# Fitting an antibody to the cyanophage Pam3 plug protein gp18

How do you grip a surface that is oily in one spot and charged in the next? The target here, a cyanophage baseplate Pam3 plug gp18 domain-containing protein, has aromatic and aliphatic side chains on its strands, with a glutamate and a lysine close by and a short, partly polar helix alongside. A binder has to cover the hydrophobic groups while finding partners for any polar groups it takes away from water.

Target sequence: MAILGNIDINTFTKIYEIELSQEPNQSFDMYLGDDSFKFDIRTYAGNQTRINIKANDEVIVNYAPVNTAMVNLNYFSNFKKGAFFFWQNENKIIENPNFENFGNGLKLYYGSF

Starting antibody Fv: VH: EVQLVESGGGLVQPGGSLRLSCAASGFTLSDYAMSWVRQAPGKGLEWVSVINIRGKTYYADSVKGRFTISRHNSKNTLYLQMNSLRAEDTAVYYCARGIFYLDVWGQGTTVTVSS VL: DIVMTQSPSFLSASVGDRVTITCRASQGIRIARAWYQQKPGKAPKLLIYAASNRYSGVPSRFSGSGSGTEFTLTISSLQPEDFATYYCQQVTDGPGLTFGQGTKLEIK

In silico complex, binder last:
């Protein structure tokens, strides 16, 4: 039985790296494959960074905490064409993952099915 | 429990054809990308072909146009059709599960292309 | 095209030694990097996937790491059963794989 929301990259057809700046608040959009995505990253008190993602104008990630767990951020959404996840590319502990870690130990990815 | 078993290797003359089979058990083959990797005698590993979960196929330049990867989902079996075989195609052929890393490998089947 | 350079090609070491095998790729996606062990007459087996994750059943003395275009396999305390050929692997520019040339590890 599969672990809920865990990423297995071997189930993807392609993986995209989504470049994030080290800004506490940022918004941008891009096409990945045939889909249009809008990203909104906001940082709240205590350096609590969260990410919102819309696929074709429908919310698929609703201000989820930035994390190091390599889990499908949009697991419970209706968007089934791919999965967004963070991956920690350094072995050191990140206790409060936030915008300062973007590109500095932590990267956002999208894997298409 | 998860297994891949290749068959269909043998001796064949240059210009000939051969079809390799890879029977999967313990998992549903169509849920995964599946690859063929070969190893010439005394040489390293060379990726040959992959079929992804959507059925799209890709080939190494050295075999493109001559080899065809396919699968039969109800038989849970992967195939490699090899046409216009050349001496340099001589190798042990492995089927393997995956596209970005290969976590399950078969035992291999030997193809020898010789006059 | 991604160029893979694996070093050393041959390594002789003693039981208990720490050994390091290095791969350089001209570019690539770090989470699509893997290491394999192959013993004579056997199929390869996966050791490290997604850069640094040990595959199920792989002893903890095996570890993977890397930065930028370079990645390594380390065996922290070499055992007699570790003599084998080791291959690094990454994706191609397309959906295919590229393997390093291999490192033969012999135990003194």
């Amino acid at each position: 039985m599969a672990i809920l929301g865990n990423i297995d990259i071997n189930t993807f057809t392609k993986i995209y790296e989504i470049e994030l700046s080290q800004e506490p608040n940022q918004s941008f959009d891009m096409y990945l494959g045939d889909d249009s995505f809008k990203f909104d990253i906001r940082t709240y008190a205590g350096n609590q960074t969260r990410i919102n993602i819309k696929a074709n104008d429908e919310v698929i990630v609703n201000y989820a905490p930035v994390n190091t767990a390599m889990v499908n951020l949009n697991y419970f959404s209706n968007f089934k064409k791919g999965a967004f996840f963070f991956w920690q590319n350094e072995n050191k502990i990140i206790e409060n993952p936030n915008f300062e870690n973007f590109g500095n130990g932590l990267k956002l990815y999208y894997g298409s099915f | 429990e998860v297994q891949l078993v290749e068959s269909g290797g043998g001796l064949v003359q240059p210009g000939g054809s051969l079809r390799l089979s890879c029977a999967a058990s313990g998992f549903t083959l169509s849920d995964y990308a599946m690859s063929w990797v070969r190893q010439a005698p005394g040489k390293g590993l060379e990726w040959v072909s992959v079929i992804n979960i959507r059925g799209k196929t890709y080939y190494a330049d050295s075999v493109k146009g001559r080899f065809t990867i396919s699968r039969h989902n109800s038989k849970n079996t992967l195939y490699l059709q090899m046409n216009s075989l050349r001496a340099e195609d001589t190798a042990v052929y492995y089927c393997a599960r995956g596209i970005f890393y290969l976590d399950v490998w078969g035992q291999g089947t030997t193809v020898t292309v010789s006059s | 095209d991604i160029v893979m350079t694996q070093s050393p090609s041959f390594l002789s070491a003693s039981v208990g030694d720490r050994v390091t095998i290095t791969c350089r790729a001209s570019q690539g996606i770090r989470i699509a990097r893997a290491w394999y062990q192959q013993k004579p007459g056997k199929a390869p087996k996966l050791l490290i996937y997604a850069a640094s994750n040990r595959y199920s059943g792989v002893p903890s003395r095996f570890s993977g790491s890397g930065s930028g275009t370079e990645f390594t396999l380390t065996i922290s305390s070499l055992q007699p059963e570790d003599f084998a050929t080791y291959y690094c692997q990454q994706v191609t520019d397309g959906p295919g794989l590229t393997f390093g040339q291999g490192t033969k590890l012999e135990i003194k």

Every structure and binding outcome below is a computational prediction, and none comes from an assay. Antibody residues are marked HC for the heavy chain or LC for the light chain, and numbering is sequential along each chain, with no antibody numbering scheme.

In the starting model, HC Ile99, Phe100 and Tyr101 of CDR-H3 hydrogen-bond through their backbone to target Asn10. CDR-H2 meets target Thr13 and Phe113, while the light chain lies against the patch around target Trp87. At each step, a script chooses mutations to make in the current lead, the best design so far.

1. HC I53S trades an isoleucine in CDR-H2 for a small, polar serine, and its predicted effect is to strengthen binding greatly. The isoleucine rests against target Phe113, whereas the serine has no lasting contact. Meanwhile, LC Arg30 gains a salt bridge to target Glu17. Losing a hydrophobic contact usually costs something, so one reading is that the bulkier side chain keeps the rest of the antibody from settling. This variant becomes the current lead.

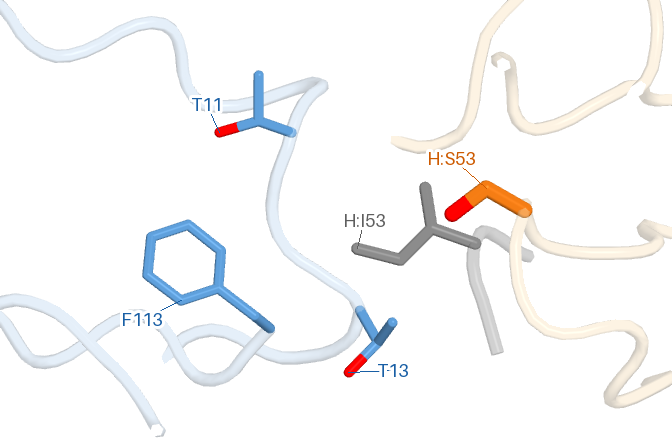
HC I53S, with the old side chain in gray, the new one in orange, and target Thr11, Thr13 and Phe113 in blue. Only one of the repeated predictions is pictured each time, with dashes for its possible hydrogen bonds; the text follows the consensus of the predictions, so the two can differ.

2. LC I31V shortens a CDR-L1 side chain by one carbon, and relative to the current lead it sharply reduces modelled binding. The isoleucine nestles among target Ile9, Ile15, Met70, Phe85, Trp87 and Tyr109. Valine no longer reaches Ile9, Met70 or Phe85, and the salt bridge to target Glu17 goes too. Both side chains are hydrophobic, which suggests that this patch also demands reach.

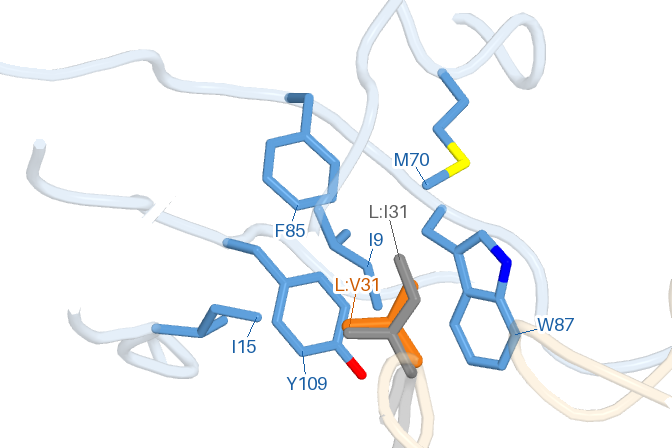
LC I31V among target Ile9, Ile15, Met70, Phe85, Trp87 and Tyr109.

3. With HC F100L in CDR-H3, predicted affinity falls steeply. The phenylalanine ring lies across target Ile9 and the stretch from Phe12 to Ile15. Leucine keeps the backbone hydrogen bond to target Asn10 but touches only Ile9 and Ile15 of that surface. The bond from HC Tyr101 to target Asp8 and the salt bridge to target Glu17 also disappear. A broad, flat ring probably covers this stretch in a way that a branched side chain cannot.

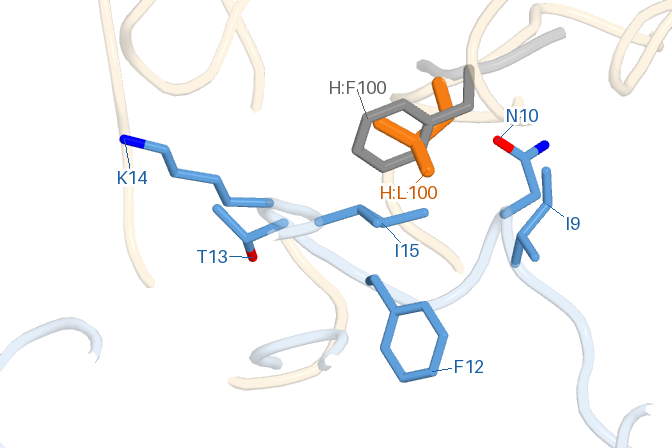
HC F100L beside target Ile9, Asn10 and Phe12 through Ile15.

4. LC G28E puts a glutamate into CDR-L1, and its computed effect is to weaken binding greatly. Both residues only graze target Glu17, but the variant loses the salt bridge between that residue and LC Arg30. A new negative charge near a target carboxylate may be unwelcome, or the loop may depend on glycine's backbone freedom.

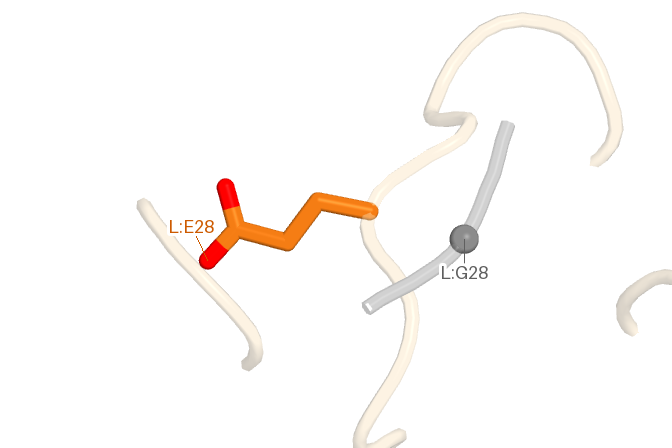
LC G28E, with no target residue near enough to draw.

5. The HC G98L variant, changed in CDR-H3, is predicted to bind far more weakly than the current lead. The glycine just brushes target Asn10. With leucine, the antibody cannot be placed reliably on the target, so there are no new contacts to read. A bulky side chain here could plausibly crowd or reshape the loop.

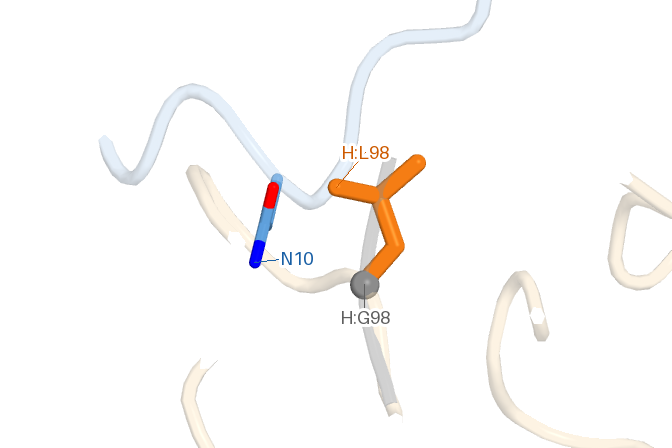
HC G98L laid onto the earlier design's pose, near target Asn10.

6. HC Y101F removes a hydroxyl from CDR-H3, and expected affinity drops sharply. The ring still sits against target Ile9 and Asn10, and the backbone bond to Asn10 holds. Gone are the hydrogen bond to target Asp8, the salt bridge to target Glu17, and the contact between LC Ile31 and target Met70. In this design, the hydroxyl seems to help position more than its own residue.

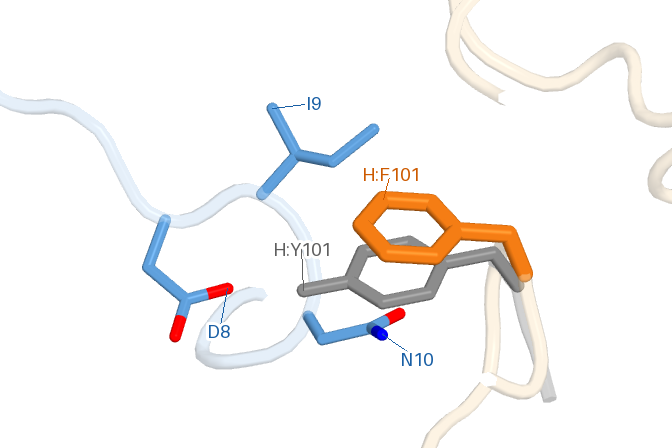
HC Y101F beside target Asp8, Ile9 and Asn10.

7. HC R54K exchanges one positive side chain for another in CDR-H2, and what it does to predicted binding is weaken it greatly. Both lie against target Phe113, but only arginine hydrogen-bonds to that residue's backbone. The salt bridge to target Glu17 is lost again. Charge alone appears insufficient, and arginine's longer reach and flat, donor-rich tip may be what counts.

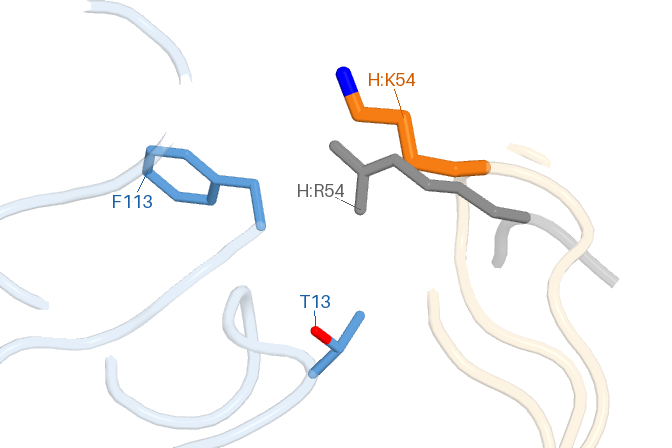
HC R54K beside target Thr13 and Phe113.

8. This step combines HC N52K in CDR-H2 with HC I99M and HC F100H in CDR-H3, and together they reduce modelled binding relative to the current lead. HC Lys52 hydrogen-bonds to target Thr13, which the asparagine simply touches. HC Met99 shifts its packing from target Asn10 to Thr13. HC His100 gains a hydrogen bond to the backbone of target Phe12 but gives up packing along Phe12, Thr13 and Lys14. The backbone bonds to target Asn10 persist, while HC Arg54 stops resting on target Phe113. The new polar contacts may not repay the lost packing, though no single mutation can be blamed.

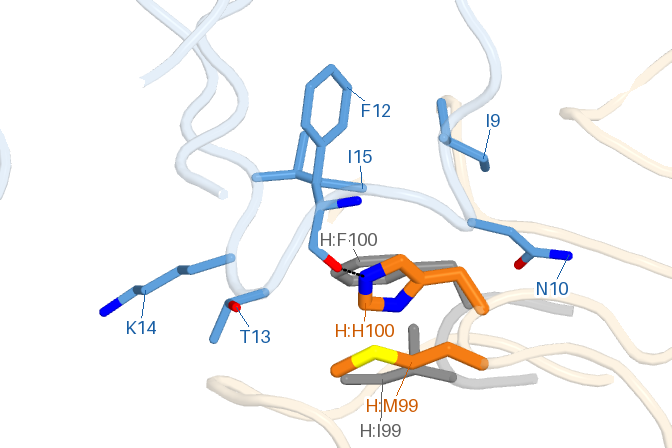
HC F100H and I99M with target Ile9, Asn10 and Phe12 through Ile15.

9. With HC G98N in CDR-H3 plus LC G28L and LC I31T in CDR-L1, computed affinity decreases greatly. The model finds no trustworthy arrangement of the complex, so contacts cannot explain the result. Two glycines that skim the target gain side chains, and a well-packed isoleucine becomes smaller and more polar. Any of these could contribute.

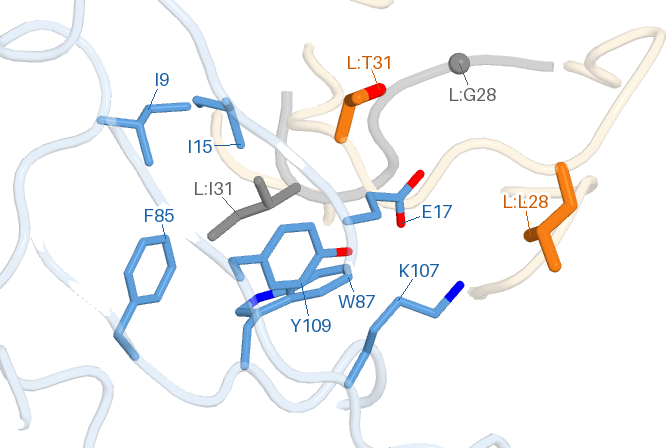
LC I31T and G28L laid onto the earlier design's pose, with target residues including Ile15, Glu17, Trp87 and Tyr109.

10. LC R30H places a histidine in CDR-L1, and its predicted effect is to strengthen binding. The arginine forms the salt bridge to target Glu17, but it also brings a positive charge close to target Lys107. Histidine, mostly neutral at physiological pH, stays against target Trp87 and Lys107 and holds Glu17 through both side-chain and backbone hydrogen bonds. Elsewhere, the LC Ile31 backbone gains a bond to target Tyr109, and HC Arg54 gains one to the backbone of target Thr11. The likely benefit is satisfying the glutamate without repelling the lysine. The mutation joins HC I53S in the current lead.

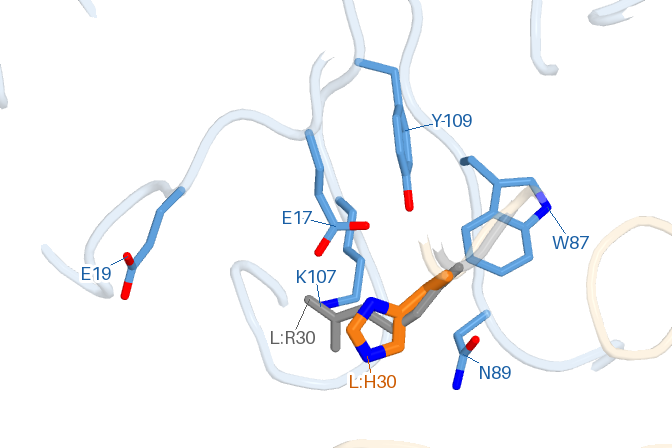
LC R30H with target Glu17, Glu19, Trp87, Asn89, Lys107 and Tyr109.

11. HC D103E lengthens an acidic side chain in CDR-H3 and does essentially nothing to modelled binding. The aspartate has no consistent contact with the target, and the glutamate only just reaches target Asn10. So light a touch apparently adds little, and the current lead stays as it is.

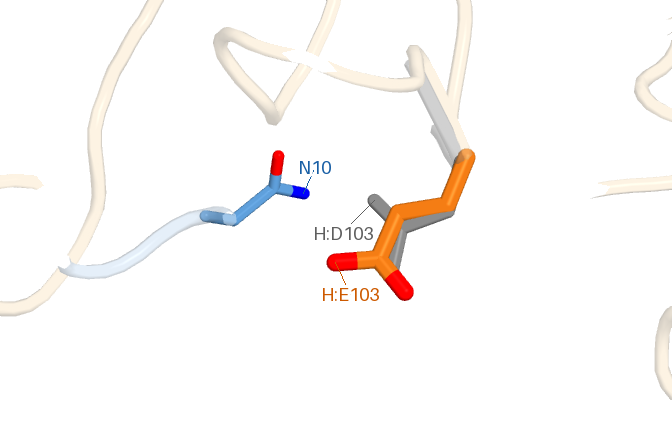
HC D103E near target Asn10.

12. With LC I29N in CDR-L1, predicted affinity falls a long way. The isoleucine leans on target Ile15 and Tyr109, and asparagine replaces that packing with a hydrogen bond to the Ile15 backbone. Its neighbors suffer too: LC His30 loses its backbone bond to target Glu17, and LC Ile31 loses its own to target Tyr109. A polar side chain here may pull the loop out of alignment.

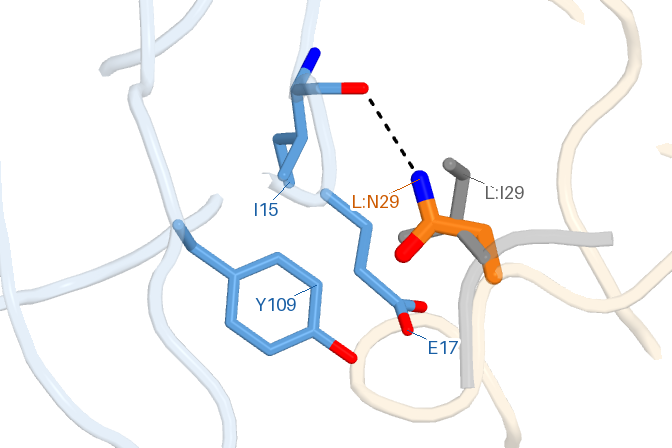
LC I29N beside target Ile15, Glu17 and Tyr109.

13. LC T92D adds a negative charge to CDR-L3 and leaves computed binding about where it is. Neither residue makes a lasting contact with the target, which probably explains the indifference. The mutation is not carried forward.

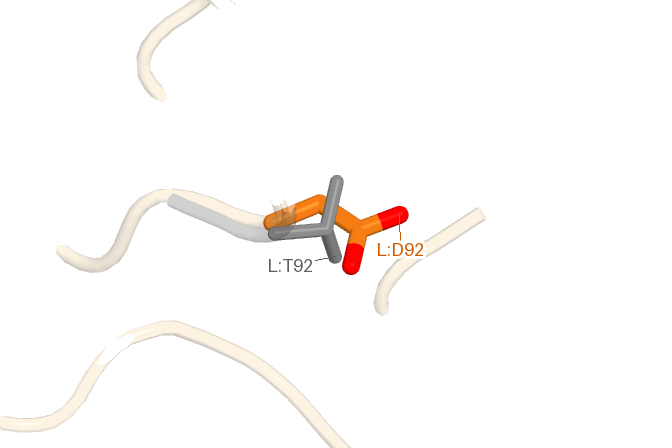
LC T92D, with no target residue close enough to show.

14. The LC G28P variant, with a proline in CDR-L1, reduces expected binding relative to the current lead. The glycine's faint contact with target Glu17 vanishes. Further along the loop, LC Ile29 comes away from target Ile15, and LC His30 loses its backbone bond to target Glu17 and its packing against target Trp87. Since glutamate also fares badly here, a need for glycine's flexibility or small size is a simpler explanation than charge.

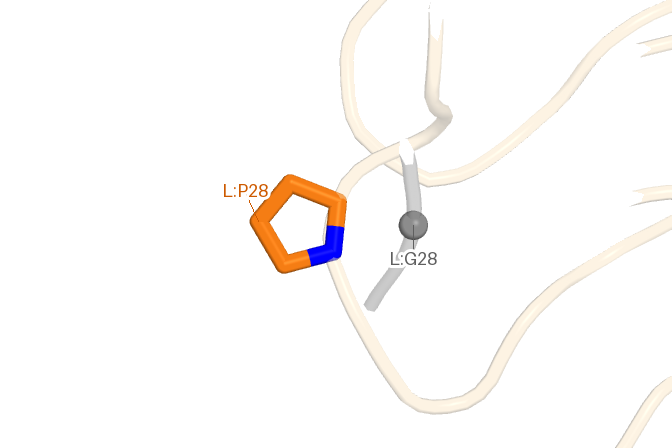
LC G28P, with the old binder laid onto the new pose and no target residue near enough to draw.

15. HC Y58F removes a hydroxyl from CDR-H2, and predicted affinity is roughly maintained. Either ring rests against target Thr13. Unlike the hydroxyl removed in step 6, this one has no modelled hydrogen bond to the target, so it appears dispensable. The current lead keeps its tyrosine.

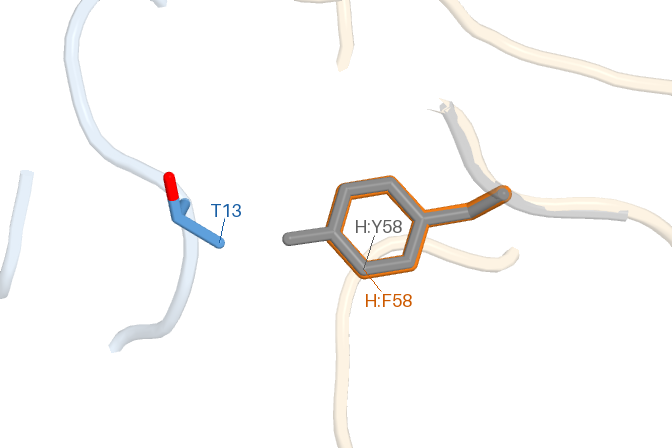
HC Y58F beside target Thr13.

16. HC D103E in CDR-H3 comes together with LC I29V in CDR-L1 and LC A51V in CDR-L2, and their predicted effect is to strengthen binding. HC Glu103, unlike the aspartate, hydrogen-bonds to target Asn10 and lies against Met1 and Ala2, though it nears the like charge of target Asp8. LC Val51 extends alanine's contact with target Trp87 to Asn89, while LC Val29 only skims target Ile15 and Tyr109, where isoleucine packs. HC Tyr101 and LC Tyr49 gain contact with target Ala2, and LC Ile31 with target Leu4. In exchange, HC Arg54 loses its bond to target Thr11, and HC Tyr101 loses its bond to target Asp8 and its packing against Asn10. Engaging the target's N-terminus may outweigh these losses. HC D103E alone changes little and the other mutations are never tried singly, so the credit belongs to the combination, which is kept.

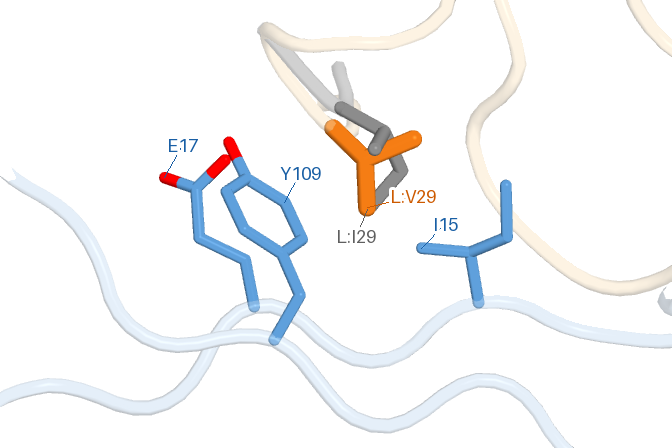
LC I29V beside target Ile15, Glu17 and Tyr109.

The best design overall is the one from step 16. It carries HC I53S and D103E with LC I29V, R30H and A51V. Its interface is modelled with confidence, and it is predicted to bind far better than the starting antibody.

Final sequence: VH: EVQLVESGGGLVQPGGSLRLSCAASGFTLSDYAMSWVRQAPGKGLEWVSVINSRGKTYYADSVKGRFTISRHNSKNTLYLQMNSLRAEDTAVYYCARGIFYLEVWGQGTTVTVSS VL: DIVMTQSPSFLSASVGDRVTITCRASQGVHIARAWYQQKPGKAPKLLIYAVSNRYSGVPSRFSGSGSGTEFTLTISSLQPEDFATYYCQQVTDGPGLTFGQGTKLEIK

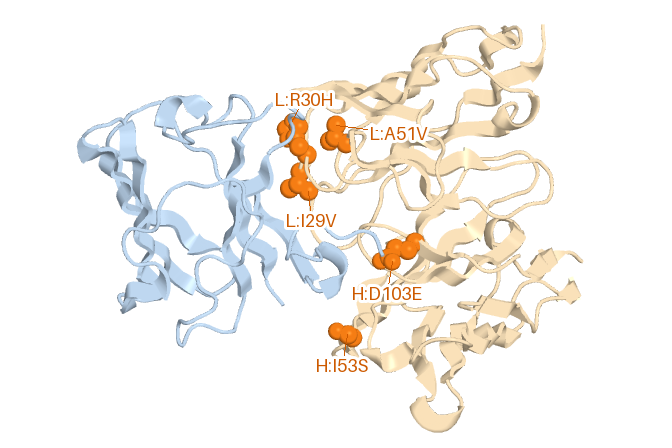
The whole final complex, with the target in pale blue, the antibody in pale orange, and side chains that differ from the start as orange spheres.

So what does this target want from a binder? The predictions favor an interface carried by CDR-H3 and CDR-L1. In CDR-H3, that means backbone hydrogen bonds to target Asn10, a broad hydrophobic ring at HC 100 and tyrosine at HC 101. In CDR-L1, it means isoleucine's full reach at LC 31, a histidine at LC 30 to meet target Glu17 beside Lys107, and a nonpolar residue at LC 29.

Around that core, the models prefer serine to isoleucine at HC 53 and arginine to lysine at HC 54. They also favor HC Glu103, LC Val29 and LC Val51 as a set. The side-chain hydrogen bonds of HC Arg54 and Tyr101 are absent from the final model, so their value may depend on context. HC 58 and LC 92 tolerate the substitutions tried.

The predictions argue against replacing the glycines at HC 98 and LC 28, trimming the side chains at HC 100 and LC 31, or giving up the hydrophobic packing of these loops for an isolated hydrogen bond.